Side-chain substitutions in a minibinder against octopus translin

A cysteine in a short loop marks one edge of the site on translin from Octopus bimaculoides, next to a leucine-rich helix flanked by glutamates. The binder was a 77-residue miniprotein. All structures and binding outcomes described here came from computation, and none was measured.

Target sequence: MAHESDLTLMFASFQKYLDSEREIREKIREAVNDLEDTAREVLTLLQSIHQVENHERVPEICEKAKGYFSKIKEQYANIASKVPDNQFYRFHDHWRFVTQRLSFLAAFLFYLQYHGLICYEDTAEMLGLRVDRKHGFHLDLEDFLMGLLQLATELVSDKSC

Starting binder: MILKKIIRYMVKELKKQGNSSDSTFEIIIRLFPKNGGSDEDLVEVVPILEEALEEFEDDDDDDDDDDEELEELEEER

The predicted pose of the binder on its target:
Amino acid sequence: MAHESDLTLMFASFQKYLDSEREIREKIREAVNDLEDTAREVLTLLQSIHQVENHERVPEICEKAKGYFSKIKEQYANIASKVPDNQFYRFHDHWRFVTQRLSFLAAFLFYLQYHGLICYEDTAEMLGLRVDRKHGFHLDLEDFLMGLLQLATELVSDKSC
Amino acid sequence: MILKKIIRYMVKELKKQGNSSDSTFEIIIRLFPKNGGSDEDLVEVVPILEEALEEFEDDDDDDDDDDEELEELEEER
């Protein structure tokens, strides 16, 4: 028959687990917030290219935007350091949307410089992410594809003026 | 035109990653509404997607699609 002390130890163990979970989520959220702030800065910078007065400044704006990606790589490495081993998909929703946005921004930057569509592997390289989903923190393929769809929307909406 | 290019490119990347034509179709149809697409947009997307899947699967030159060749040339240079 279980003693009250045995139930107390079981509840204490559950509470320790819950506290550890909360700490992991909080650290991930903080790291993702930093990445989101950087992504917002890049988005604002690249979207200024749609203004007529900036047409001759496209190379300058692209070079400035490229400068953010070393910081983005560091921010992804920081997020990856917070995610427990083999638990990428468990926490993926925390960075799903910012990764879709950054995939779009990488594709938009590439399109502005080369008039072509960036590939999955080059996008991952720009973000400092692996493409091998089985071996840790990586660029989710569907997040990359969502980035391409966002590029389509960006290019169509600008031309509708 | 740009939407057609992007859909064709998405098909190419999904096939390169090992997805079947059925899986590729399902993925793109599932993703498109998440980007804010409407049912009316899907009416436009489905024919483009089906055409791309046929073209990519056979890897043959389809004379019915020759009118699209200018778009490809412009992309490359």

At the outset, binder I6, M10 and L14 in helix 1 lay against the target's leucines, while Y9 reached the loop containing target C119. Binder helix 2 covered the stretch from target E142 to T153. Each round was built on and compared with the working design, the best one up to that point.

Round 1. With I6W, the binder was predicted to bind much more weakly. Isoleucine had nestled among target L117, L148, L151 and A152, whereas the tryptophan variant could not be placed reliably. The indole was probably too bulky for this hydrophobic recess. The starting design was retained.

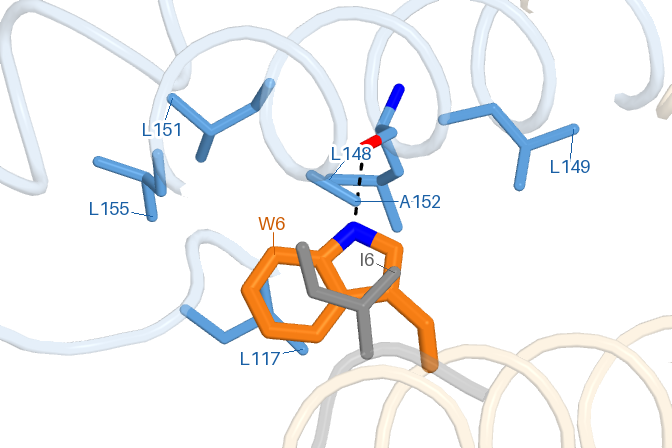
I6W near target L117, L148, L151 and A152, with the old side chain gray, the new one orange and target residues blue. In every panel, a dashed line is a polar contact in that particular model; the description keeps to bonds found in a majority of the models.

Round 2. L14H and K34Y together sent computed binding sharply down and were discarded. Binder L14 had rested on target L145, but histidine only grazed L145 and E142, and Y34 lost the lysine's contact with target M146. The binder shifted, and its Q17 left target L141. A polar ring may suit the L145 surface poorly, although neither substitution was isolated.

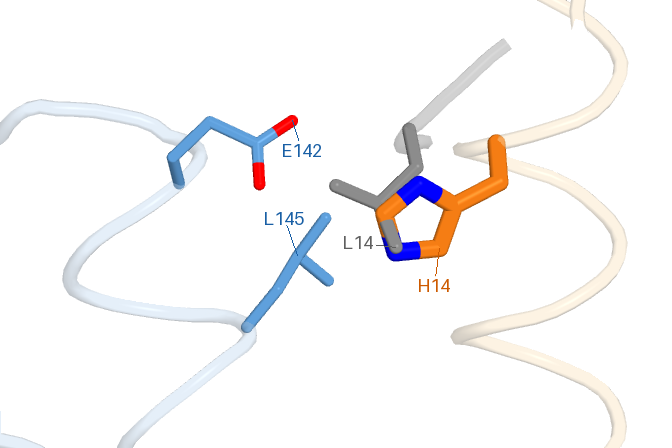
L14H near target E142 and L145, with the old binder superimposed on the new pose.

Round 3. K5R, I6V and D66E improved predicted binding, and all three entered the working design. Lysine had only brushed target L117, whereas R5 hydrogen-bonded to the backbone of target H115. V6 kept L117, L148 and A152 but gave up L151, and position 66, in helix 4, stayed outside the interface. The arginine's new bond was a plausible contributor, but the gain belonged to the set.

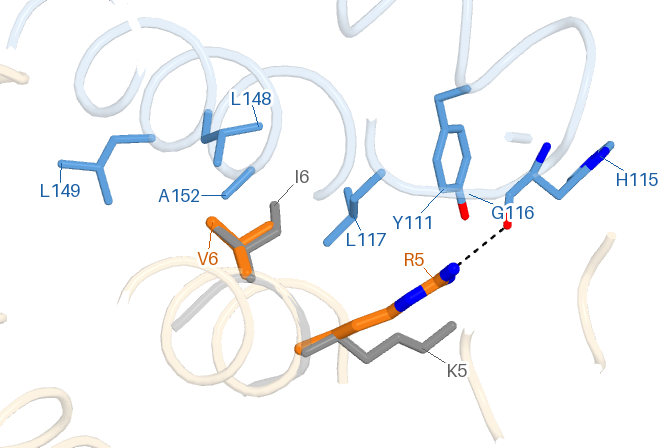
I6V and K5R beside target H115, L117, L148 and A152.

Round 4. Y9F, R30A and L31N were predicted to diminish binding greatly and were dropped. Lacking a hydroxyl, F9 lost the hydrogen bonds to the backbone of target L117, I118 and C119 and lay against F144, L145 and L148. In helix 2, A30 lost the salt bridge to target E142, and N31 kept M146 but not E142 or L145. The binder moved, also parting its K16 from target E121. Any of these losses could have mattered.

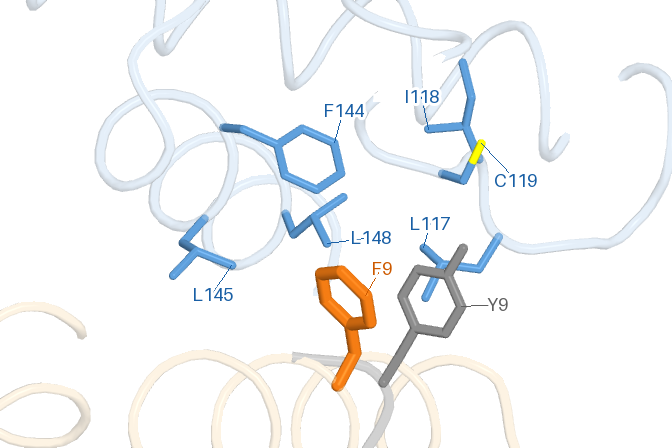
Y9F among target L117, I118, C119, F144, L145 and L148.

Round 5. After R5H, R30H and E76Y, predicted binding was reduced, so the working design stood. H5 lost the bond to target H115, and H30 lost the pairing with E142, consistent with histidine being shorter than arginine and mostly uncharged. Position 76, in helix 4, made no lasting contact in either form. Binder Y9 also lost its bonds to target L117 and C119.

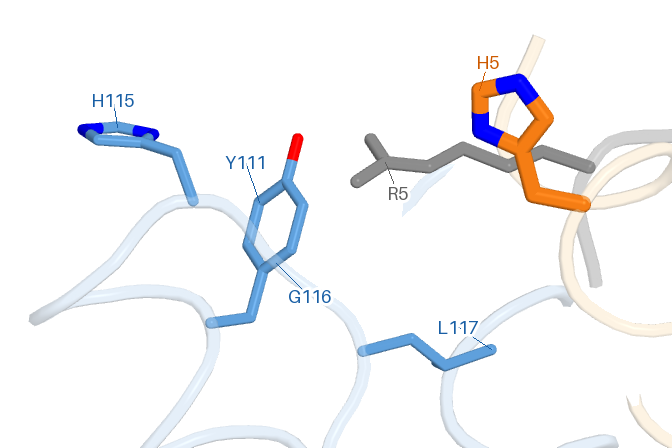
R5H beside target Y111, H115, G116 and L117.

Round 6. The variant carrying L3E and R30Y was predicted to bind far more weakly and was set aside. E3, in helix 1, made firmer contact with target A152 than leucine had and formed a salt bridge with K159. Y30, however, merely skimmed target E142, and binder N35 lost its bond to the L149 backbone. The new charge pair apparently could not offset the losses along helix 2.

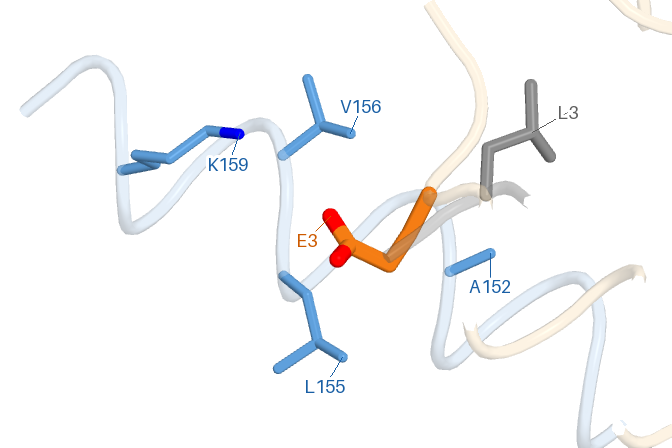
L3E near target A152, L155, V156 and K159.

Round 7. Computed binding fell steeply with V6I, R30A and K34L, and none was kept. I6 touched the same target residues as valine, but A30 and L34 let go of target E142 and M146. The binder shifted, and its Y9 exchanged bonds to target L117 and C119 for one to the Y120 backbone. Every replacement of R30 had accompanied a decline, suggesting a useful salt bridge, though it was never changed alone.

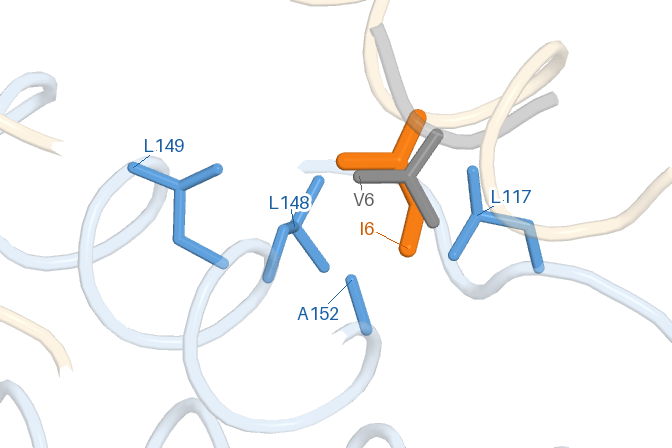
V6I among target L117, L148, L149 and A152.

Round 8. Q17N and F32Y were predicted to boost binding, and both were carried forward. Glutamine had touched target Y120 and L141 and hydrogen-bonded to E121, while the shorter asparagine kept only L141. Y32, in helix 2, lay against target L149 as phenylalanine had. Binder E13 gained a hydrogen bond to the Y120 backbone, perhaps because the smaller neighbor left it room, but the substitutions were not tested separately.

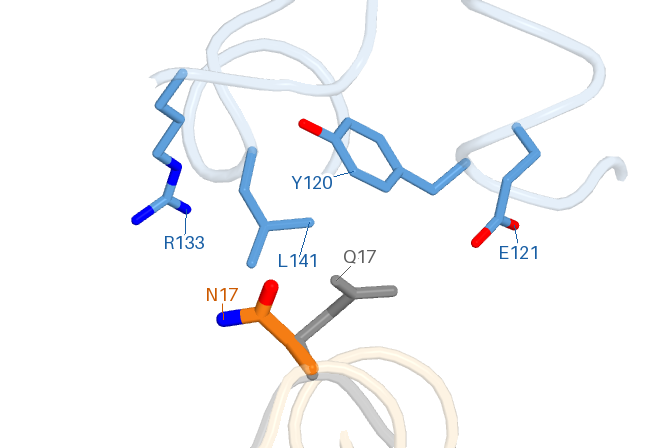
Q17N near target Y120, E121, R133 and L141.

Round 9. R5A, E13I and K16L lowered computed binding and were not adopted. A5 lost the bond to target H115, and L16 lost the salt bridge to E121. Binder E13 had lain against target C119 and F144 and bonded to the Y120 backbone, whereas isoleucine made only nonpolar contact with Y120 and L141. Removing a like charge near E121 evidently did not compensate for the combined losses.

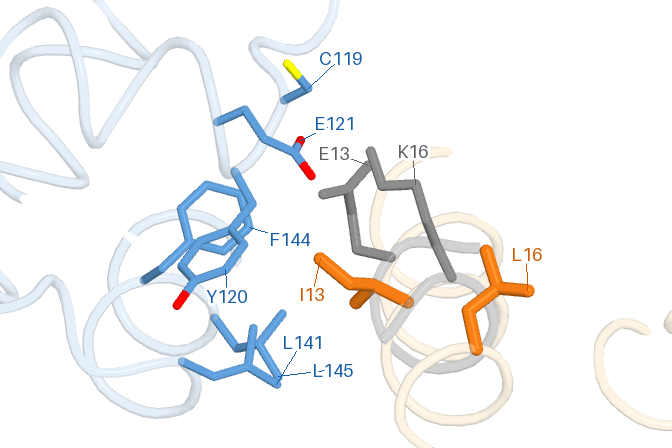
E13I and K16L near target C119, Y120, E121, L141 and F144.

Round 10. E13Q alone was predicted to weaken binding, and the glutamate stayed. Glutamine is similar in size and removed the potential repulsion with target E121, yet it lost the Y120 backbone bond and only lightly touched Y120, L141 and L145. Binder K34 and N35 also loosened their hold. The carboxylate may have been a better partner for the backbone than an amide.

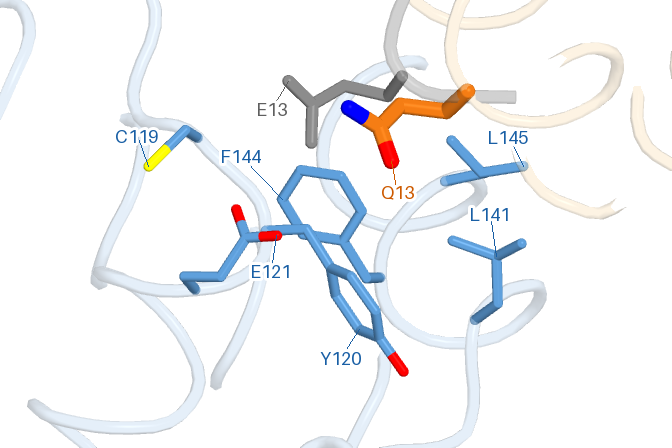
E13Q near target C119, Y120, E121, L141, F144 and L145.

Round 11. With E13L, computed binding went down heavily, and the substitution was rejected. No dependable placement emerged, so new contacts could not be assessed. A leucine side chain cannot hydrogen-bond to target Y120, which fitted the declines seen with isoleucine and glutamine, though it did not explain why this one was larger.

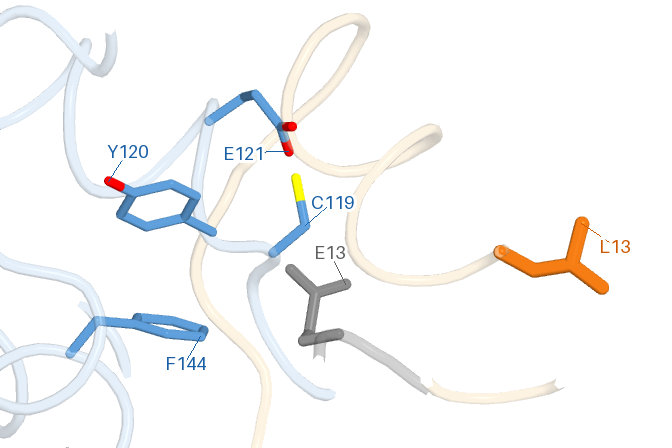
E13L near target C119, Y120, E121 and F144, with the variant overlaid on the earlier design's pose.

Round 12. N35A left predicted binding about the same and was not taken up. Asparagine had hydrogen-bonded to target T153 and the L149 backbone. Alanine lay against M146, L149 and Q150 and bonded to T153 through its own backbone, which may have made the amide dispensable. Binder R5 lost its bond to target H115 and Y9 rearranged, so that arginine bond also appeared nonessential.

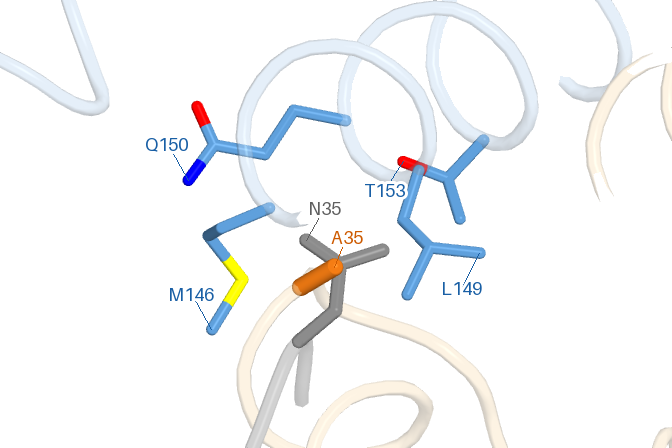
N35A beside target M146, L149, Q150 and T153.

Round 13. M10E and K16Y greatly reduced predicted binding and were abandoned. Binder M10 had lain among target L145, L148 and L149, and K16 had paired with E121, but the variant's position was too uncertain to interpret. Burying a carboxylate among leucines was a likely penalty, although the loss of the lysine could also have contributed.

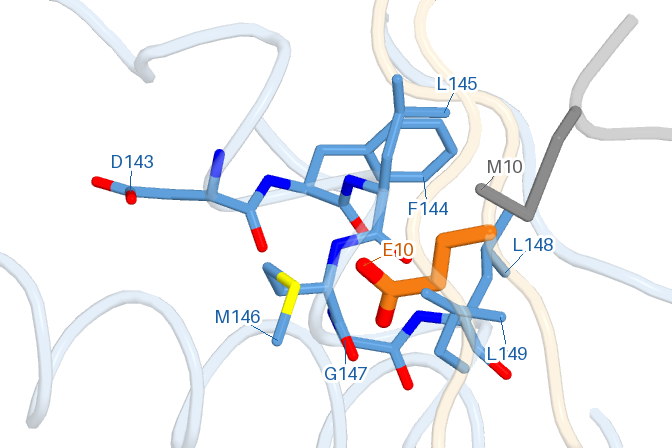
M10E near target L145, L148 and L149, with the variant superimposed on the earlier design's pose.

Round 14. The Y9M variant was predicted to bind much more weakly, leaving the working design as it was. Tyrosine had lain along target L117, I118, C119 and L148 while bonding to the loop backbone. With methionine, the model found no reliable arrangement. Like phenylalanine, it lacks a side-chain hydrogen-bond donor, suggesting that hydrophobic contact was not enough here.

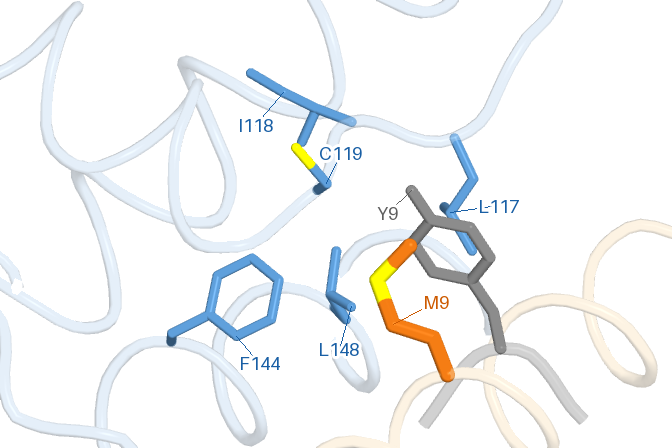
Y9M near target L117, I118, C119, F144 and L148.

Round 15. L14A was predicted to diminish binding severely, and leucine was retained. Its only steady partner had been target L145, yet the alanine variant could not be positioned with confidence. Together with the histidine variant, this suggested that a sizeable nonpolar side chain was needed to cover L145 or to support the binder's own fold.

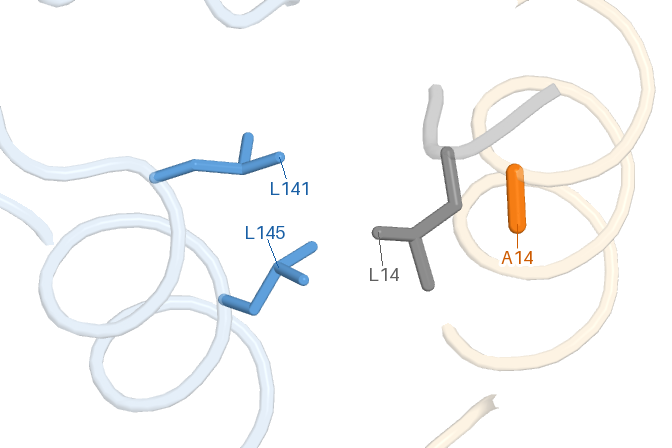
L14A beside target L141 and L145.

Round 16. Predicted binding was essentially unchanged by V45I, which was not carried forward. Neither residue made lasting contact with the target from this position in helix 3, so an extra methylene presumably had little to affect.

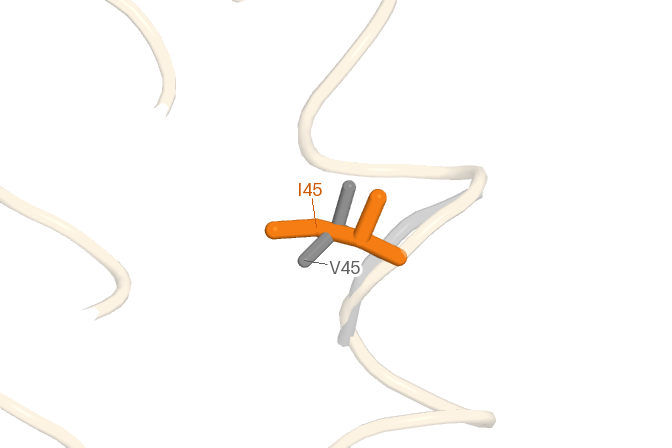
V45I, with no target residue near enough to be drawn.

Round 17. With Y9H, the binder was predicted to bind more tightly, and this became the working design. Histidine kept the contacts with target L117 and L148 and hydrogen-bonded to the backbone of L117 and I118, where tyrosine had bonded to L117 and C119. Unlike phenylalanine or methionine, imidazole can donate a hydrogen bond, and its compact ring may have fitted the loop better than tyrosine.

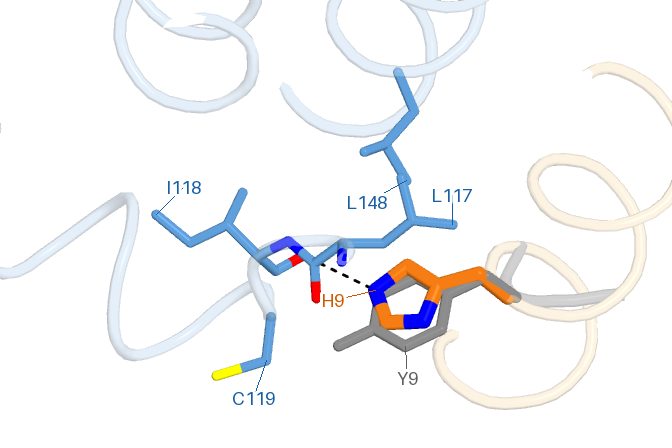
Y9H beside target L117, I118, C119 and L148.

The best design overall was that of round 17, carrying K5R, I6V, Y9H, Q17N, F32Y and D66E. It was predicted to bind far more tightly than the starting design, with a confidently modelled interface.

Final binder: MILKRVIRHMVKELKKNGNSSDSTFEIIIRLYPKNGGSDEDLVEVVPILEEALEEFEDDDDDDDDEDEELEELEEER

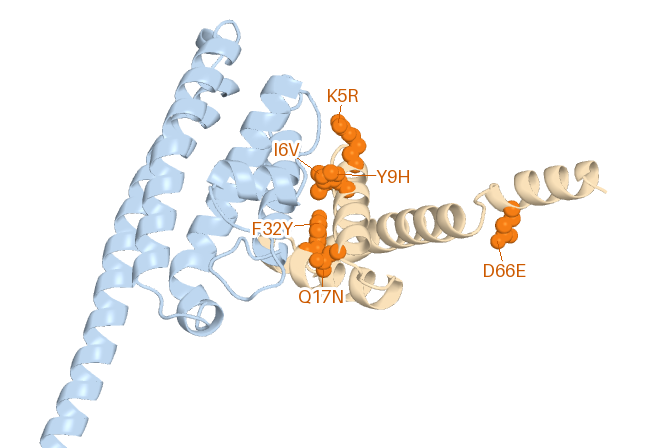
The whole final complex, with the target pale blue, the binder pale orange and side chains that differ from the start as orange spheres.

The predictions favored a nonpolar center on binder helix 1, facing target L145, L148, L149 and A152, with valine or isoleucine at position 6, methionine at 10 and leucine at 14. Along the target's L117 to Y120 stretch, they favored side chains that bond to backbone: histidine, ahead of tyrosine, at binder position 9, and glutamate at 13 despite the nearby target E121.

Support for the surrounding binder positions came only from combined substitutions. It pointed to positive charges at 16 and 30, opposite target E121 and E142, and to L31 and K34 against target M146, with R5, N17 and Y32 as parts of favorable sets. Position 35 accepted asparagine or alanine. The predictions argued against a bulky ring at 6, a side chain unable to donate a hydrogen bond at 9, neutral replacements at 13, truncation at 14 and, less certainly, a charge at 10.